Fitting a nanobody to a YpoC-like protein

A surface that mixes aromatic rings with an acidic, polar loop poses an awkward chemical problem: a binder has to cover the greasy parts while compensating the polar groups for the water they lose. The target here, a YpoC-like domain-containing protein from Bacillaceae, offers such a site. All structures and binding effects below come from calculation, and none has been measured.

Target sequence: MKEMTLSIPLQLKDPFFFPDLKVRVDTSHIIPYEPFFAYEILYFNEESPGSLPWVDHEYFINNILKSWREGEECLKTLFNKRSKDTLPLMKKSIAQAYMLLYWSNSMPVILNSDITPIDSLSIKPVNAGERMSFIRINPTLFHSFVQLSQLFVEQHKQYAKSLALKRAREN

Starting nanobody: QLQLVESGGGLVQAGGSLRLSCTASGSVFLMGWFRQGPGKEREFVAYIFWGNGNTYYADSVKGRFTISRDNAKNTLYLQMNSLKSEDTAVYYCAAEPTVNSPETVWGKGTRVTVSS

The two are predicted to dock like this:
């Protein structure tokens, strides 16, 4: 196991995900939510994350969508029984939504809206920035889970369309 | 805006060596090489961080290929040794112009043919 302690880069400074200024990353086995945005943390620190999810995004996006569908089913159960345990899985799911949003635009995740706000992305759901802001402020509300689920569906649809158009131009 | 011009491709015998070059017209954060063999999807070869020189290689080329940079000439290199017929491909230079790049910039490619 190879672990590095790295500074949270300016692009990812966000108390919702990173309360501290530094984070530990396992460079031998990269999991995109342990820590949140592990690929981006390494990349912005000029450490090799190996494959770049925003360059080879079809594989990585498919994995994020699979993980989200599993998490969505779990969240439905947790919200239905009014569990206090929704926050950790909601945080993971919100991180995955950022990954889907930015990676589908061939960009690393950038949480700092002064650099690349969600609404500047080429393919995005309608009002994505405002909707994500509401979800982040209210992460334990059922309505936030419903909105998050809608963002995943909408962004996946936009990504699939973009991929189909790109392939048509190459043929 | 950012332009990438590859050179150095050609025909080479198996076991031989070839060096590819790619000159960038502007600033870059990361540069690398991809390749596309006949009837195959484009695959990653290697990349290098422009600032600190950290590198990463695909398993299929590790130990045989060396990526390097010349900051003064703003030029990326790929030294290919112990070439095999499966290395036959069009090699593409790729760059991330800034750390916050909206899209990878690609060169037009240079053809490498390895004969047996």

Residues are numbered sequentially along each chain, not by an antibody scheme. Every swap is in the nanobody, whose binding loops are CDR1, CDR2 and CDR3. Each mutant is built on, and compared with, the best design so far, called the baseline.

Problem: Thr55 in CDR2 grazes target Ser48. What does p.Thr55Ile do?

Solution: It is computed to be strongly unfavorable, leaving no reliable binding position. So slight a contact does not explain the loss.

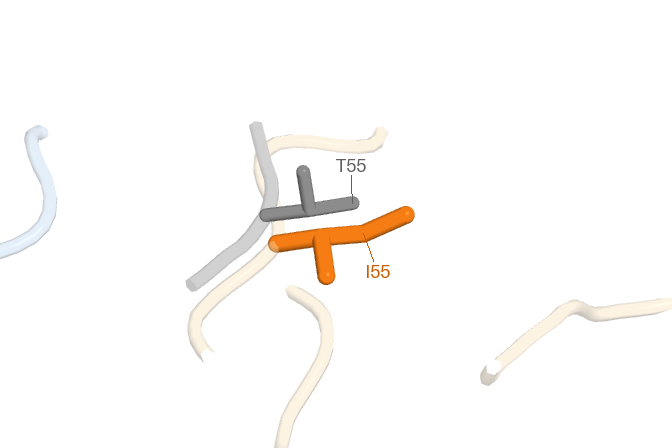
The p.Thr55Ile swap, with the old side chain gray and the new one orange; target residues, blue in other close-ups, are too distant to be drawn. In every panel, a dashed line is a polar contact in that particular model; only those that persist from model to model count as bonds in the text.

Problem: In CDR3, Val99 rests against target Phe44, and Pro102 against target Met107. How does p.Val99Met with p.Pro102His fare?

Solution: This mutant is a better predicted binder and becomes the baseline. Both contacts persist, and Met99 also reaches target Gln11, probably through its greater length.

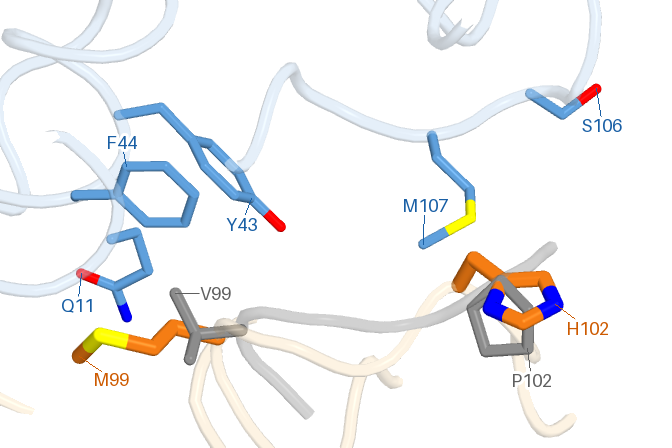
Swaps p.Val99Met and p.Pro102His near target Gln11, Phe44 and Met107.

Problem: Tyr47, at the edge of CDR2, hydrogen-bonds to target Ser48 and the Gly50 backbone, while nearby Phe49 lies against target Tyr43, Glu46, Glu47 and Ser48. What about p.Tyr47Phe with p.Phe49Trp?

Solution: The pair is predicted to diminish binding sharply, and no dependable complex emerges. Removing the hydrogen-bonding hydroxyl or enlarging the neighboring ring could each be responsible.

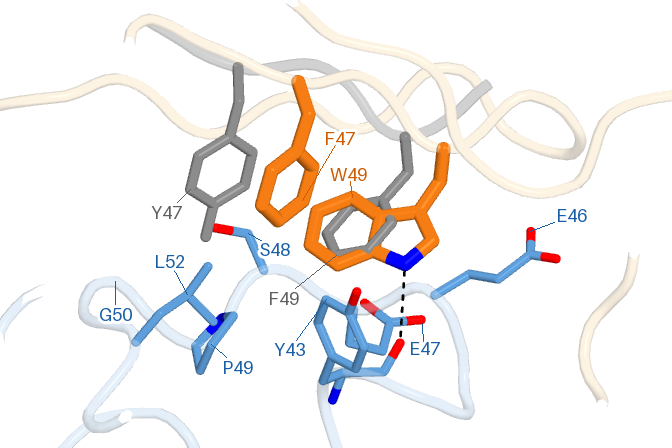
Swaps p.Tyr47Phe and p.Phe49Trp near target Tyr43, Glu46, Ser48 and Gly50.

Problem: His102 touches target Met107. What happens when p.His102Pro restores the proline?

Solution: The reversal is computed to be unfavorable, so histidine stays. Proline still meets target Met107, leaving histidine's advantage unexplained by the contacts.

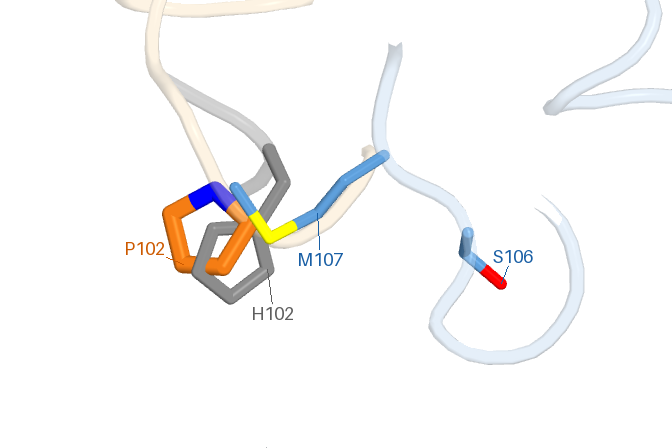
Swap p.His102Pro beside target Ser106 and Met107.

Problem: Phe49 covers target Tyr43 and the acidic loop, and the Gly51 backbone hydrogen-bonds to target Glu46. What follows from p.Phe49Lys with p.Gly51Tyr?

Solution: The result is a far poorer predicted binder, with no trustworthy placement. Lysine might seem suited to nearby glutamates, but its charge may not replace a flat ring, and tyrosine may crowd the turn.

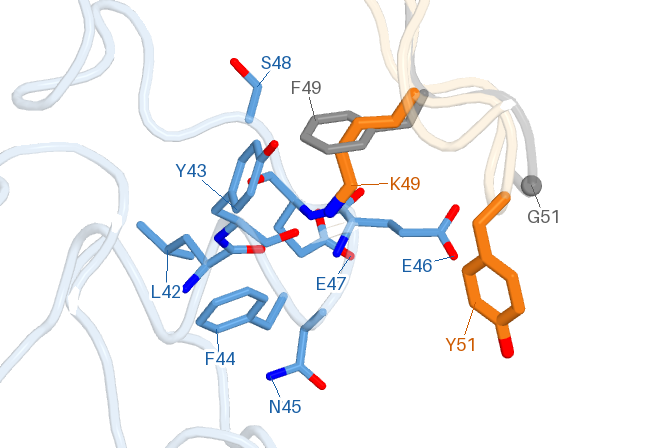
Swaps p.Phe49Lys and p.Gly51Tyr overlaid on the earlier pose, near target Tyr43, Glu46 and Glu47.

Problem: Leu30 in CDR1 brushes target Tyr43 and Leu52, and Phe49 leans on that same tyrosine. How does p.Leu30Gln with p.Phe49Ile compare?

Solution: It is predicted to be highly deleterious, and the geometry becomes uncertain. Hydrophobicity alone may be insufficient at position 49, though the polar glutamine could also be the cause.

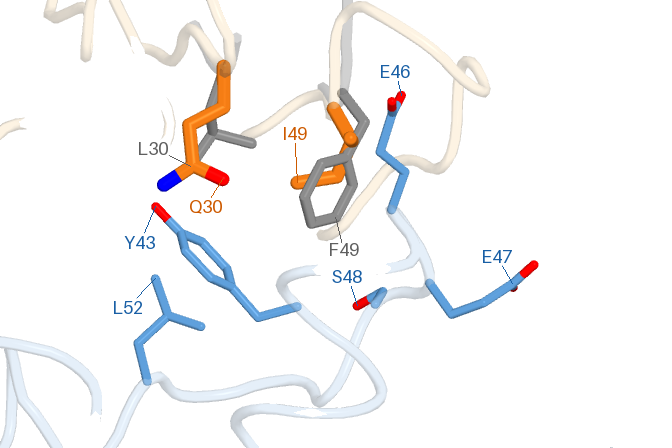
Swaps p.Leu30Gln and p.Phe49Ile overlaid on the earlier pose, near target Tyr43, Glu46 and Leu52.

Problem: Gly51 bonds through its backbone to target Glu46, and Glu96 in CDR3 just reaches target Tyr43. What comes of p.Gly51Ser with p.Glu96Tyr?

Solution: Together they are predicted to boost binding greatly, and both enter the baseline. Ser51 hydrogen-bonds to target Glu46, although the binder's Asn52 backbone loses its bond to that residue. Tyr96 lightly touches target Tyr43, Trp54 and Val55. The serine hydroxyl may help, as may removing a negative charge near an acidic surface, but their shares cannot be separated.

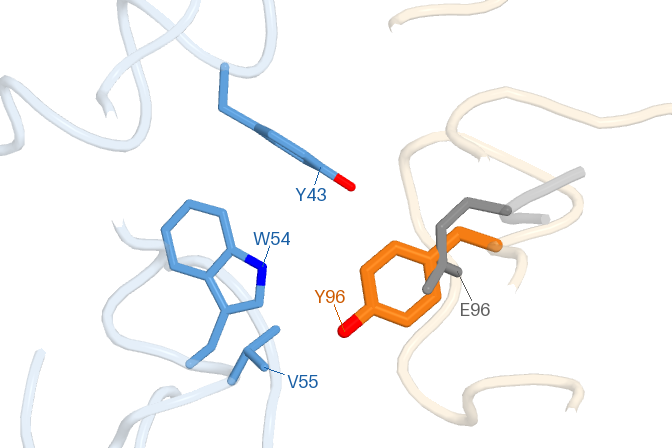
Swap p.Glu96Tyr beside target Tyr43, Trp54 and Val55.

Problem: Tyr47 bonds to target Ser48 and Gly50 and contacts target Leu52, while Asn54 bonds to the target's Glu46 backbone. What does p.Tyr47Phe with p.Asn54His do?

Solution: This combination is computed to be very unfavorable, and its contacts cannot be assigned reliably. Both swaps alter hydrogen-bonding groups, which may loosen the hold on the target loop.

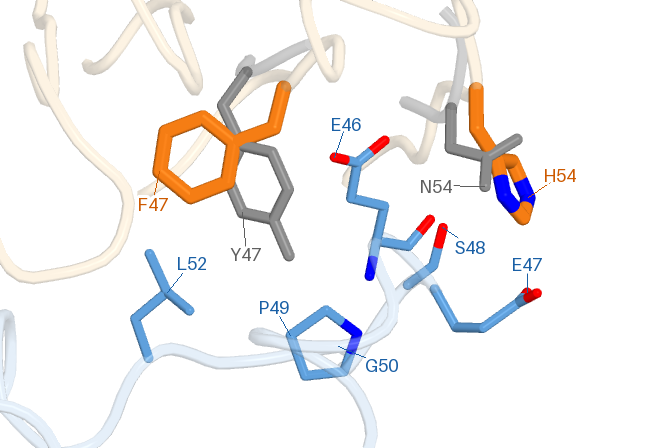
Swaps p.Tyr47Phe and p.Asn54His near target Glu46, Ser48 and Gly50.

Problem: Phe29 in CDR1 sits against target Tyr43 and Glu46, and His102 against target Met107. What about p.Phe29Ile with p.His102Trp?

Solution: A much poorer predicted binder results, without a settled orientation. Isoleucine may cover less of the target than the ring does, or tryptophan may be too bulky.

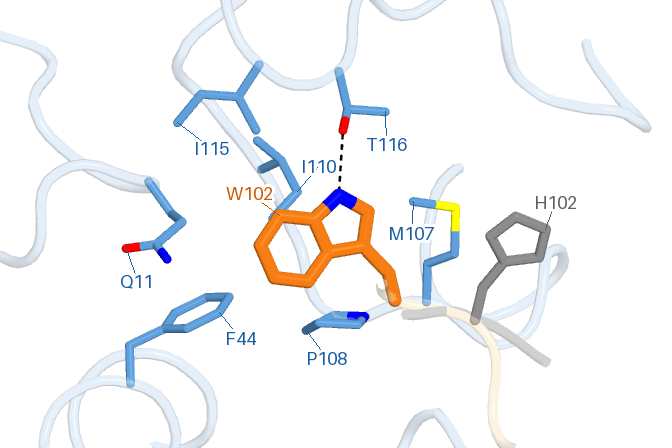
Swap p.His102Trp near target Phe44, Met107, Pro108 and Ile110.

Problem: Leu30 skims target Tyr43 and Leu52, while Phe49 spans target Tyr43 and the acidic loop. How does p.Leu30Lys with p.Phe49His fare?

Solution: The swaps are predicted to diminish binding severely, leaving no credible arrangement. Both make hydrophobic positions more polar, which plausibly suits the target's Tyr43 ring poorly.

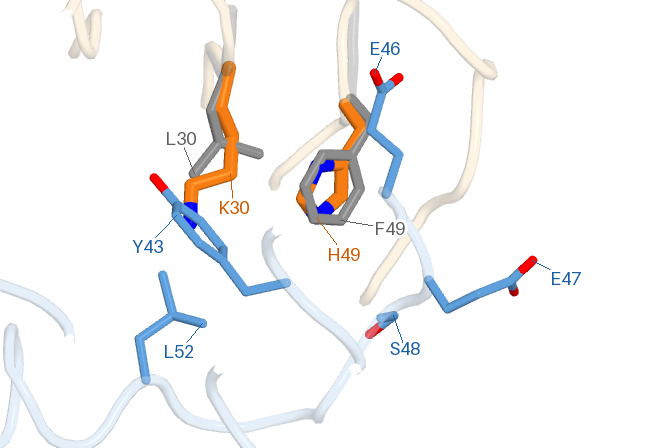
Swaps p.Leu30Lys and p.Phe49His overlaid on the earlier pose, near target Tyr43, Glu46 and Leu52.

Problem: Phe29 contacts target Tyr43 and Glu46, and Tyr47 bonds to target Ser48 and Gly50. What is the effect of p.Phe29Asp with p.Tyr47Leu?

Solution: The predicted effect is strongly deleterious, with the interface unresolved. Aspartate may repel target Glu46, and leucine's side chain cannot form hydrogen bonds.

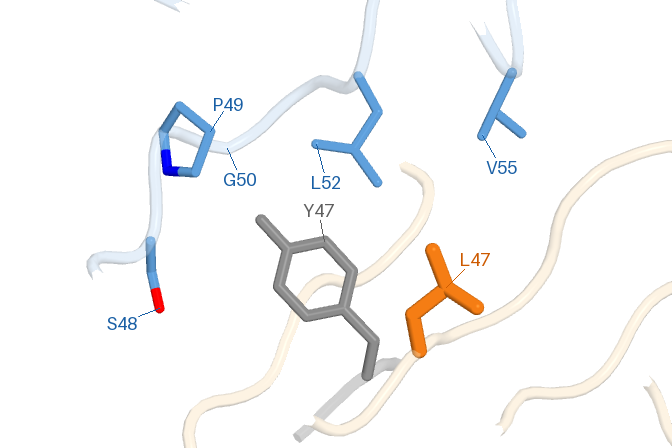
Swap p.Tyr47Leu near target Ser48, Gly50 and Leu52.

Problem: Phe29 meets the target loop at Glu46, and Tyr47 meets it at Ser48, Gly50 and Leu52. What happens with p.Phe29Trp and p.Tyr47Trp?

Solution: This mutant is a far poorer predicted binder and cannot be placed with confidence. Aromatic character apparently is not enough at one or both positions, where size or hydroxyl placement may matter.

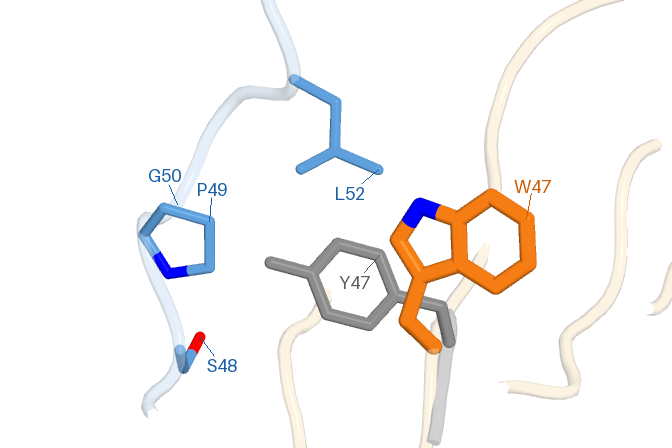
Swap p.Tyr47Trp near target Ser48, Pro49, Gly50 and Leu52.

Problem: Tyr47 bonds to target Ser48 and Gly50, and Met99 lies against target Phe44. How does p.Tyr47Phe with p.Met99Glu compare?

Solution: It is computed to be markedly unfavorable, with no clear binding mode. Every mutant carrying Phe47 fares badly, which implicates the missing hydroxyl without isolating it. A charge against target Phe44 could add to the cost.

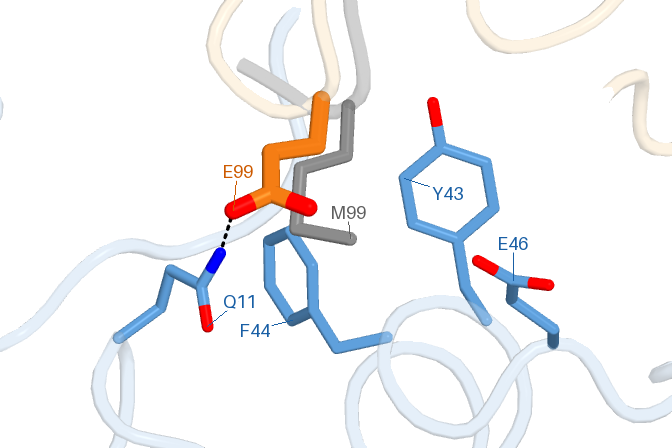
Swap p.Met99Glu near target Gln11, Tyr43, Phe44 and Glu46.

Problem: Leu30 grazes target Tyr43 and Leu52, and Tyr47 engages target Ser48, Gly50 and Leu52. What about p.Leu30Met with p.Tyr47Thr?

Solution: Predicted binding is greatly diminished, and the modelled complex is unreliable. Threonine has a hydroxyl but is probably too short to deliver it to the loop; methionine's part is unknown.

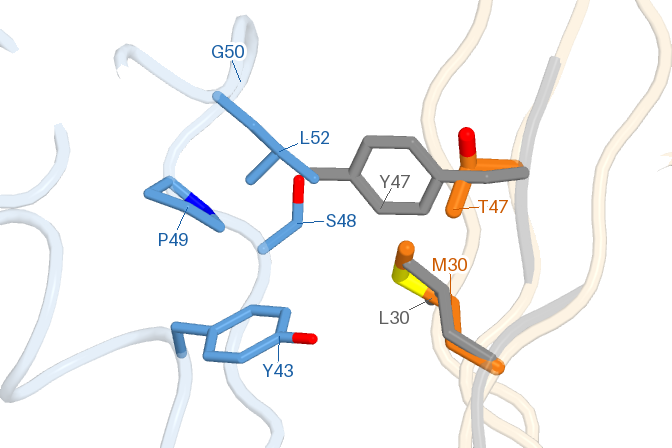
Swaps p.Leu30Met and p.Tyr47Thr overlaid on the earlier pose, near target Tyr43, Ser48 and Leu52.

Problem: Met99 rests on target Phe44. What does p.Met99Pro do?

Solution: The swap is predicted to be beneficial and joins the baseline. Pro99 keeps that contact and adds a backbone hydrogen bond to target Tyr43. Elsewhere, Tyr96 settles against target Tyr43, and Tyr47 against target Gly50. Proline's restricted backbone may hold CDR3 in a suitable shape.

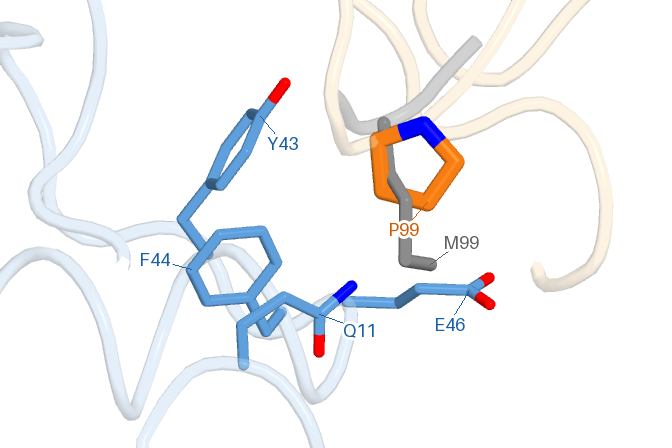
Swap p.Met99Pro near target Tyr43 and Phe44.

Problem: Ser51 hydrogen-bonds to target Glu46. How does p.Ser51Met fare?

Solution: It gives a poorer predicted binder. Met51 only brushes the glutamate, suggesting that the lost hydrogen bond matters more than added bulk.

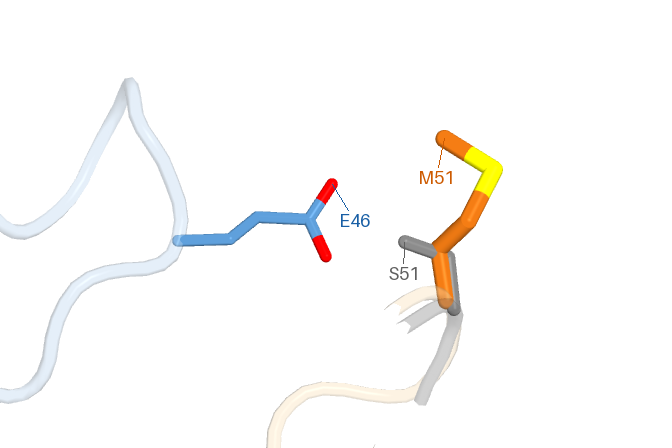
Swap p.Ser51Met beside target Glu46.

Problem: Thr55 skims target Ser48, while Pro99 bonds to target Tyr43 and contacts target Phe44. What follows from p.Thr55Tyr with p.Pro99Tyr?

Solution: The pair is computed to be strongly unfavorable. Tyr55 still skims the serine, and Tyr99 touches target Gln11 and Phe44, but the backbone bond disappears. Binder Asn100 loses its bond to target Gln11 and its contact with target Ile110, and Tyr47 no longer presses on target Gly50. CDR3 may have shifted, though position 55 could also contribute.

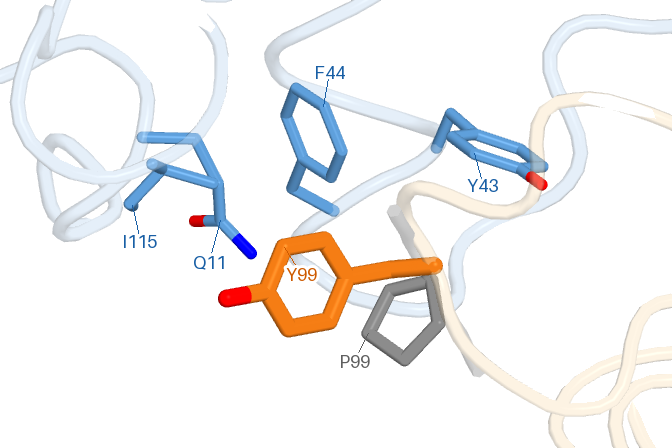
Swap p.Pro99Tyr near target Gln11, Tyr43, Phe44 and Ile115.

Problem: Thr98 lightly touches target Tyr43, and His102 sits against target Met107. What comes of p.Thr98Gly with p.His102Pro?

Solution: The combination is predicted to be roughly neutral, so the baseline stands. Gly98 keeps the faint contact, and Pro102 meets target Met107 and Pro108. Proline's earlier predicted penalty may be offset by glycine or by the swaps adopted since.

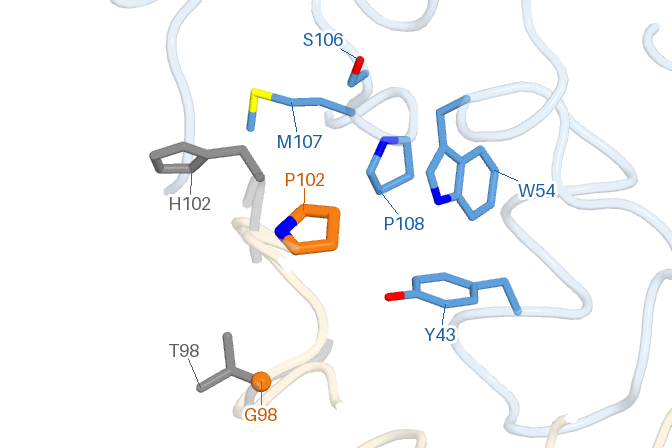
Swaps p.Thr98Gly and p.His102Pro near target Tyr43, Met107 and Pro108.

The best design overall carries p.Gly51Ser, p.Glu96Tyr, p.Val99Pro and p.Pro102His. It is a far better predicted binder than the start, with a confidently modelled interface.

Final nanobody: QLQLVESGGGLVQAGGSLRLSCTASGSVFLMGWFRQGPGKEREFVAYIFWSNGNTYYADSVKGRFTISRDNAKNTLYLQMNSLKSEDTAVYYCAAYPTPNSHETVWGKGTRVTVSS

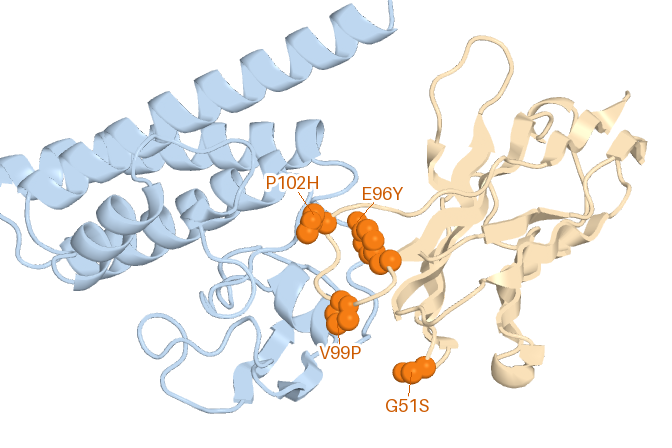
The final complex, with the target pale blue, the binder pale orange and side chains that differ from the start as orange spheres.

Against this target, the predictions favor aromatic rings around target Tyr43, supplied by binder Phe29, Phe49 and Tyr96, and neutral hydrogen-bonding groups along the acidic loop, supplied by Tyr47, Ser51, Asn52 and Asn54. In CDR3 they favor Pro99 against target Phe44, retain Asn100 beside target Gln11, and prefer His102 at target Met107, although that preference may depend on context.

They argue against methionine at position 51, isoleucine at position 55, and replacing Phe29, Tyr47 or Phe49, even with other aromatics. Those three rings change only in double mutants, so their individual importance remains an inference, but every mutant that alters one is a far poorer predicted binder.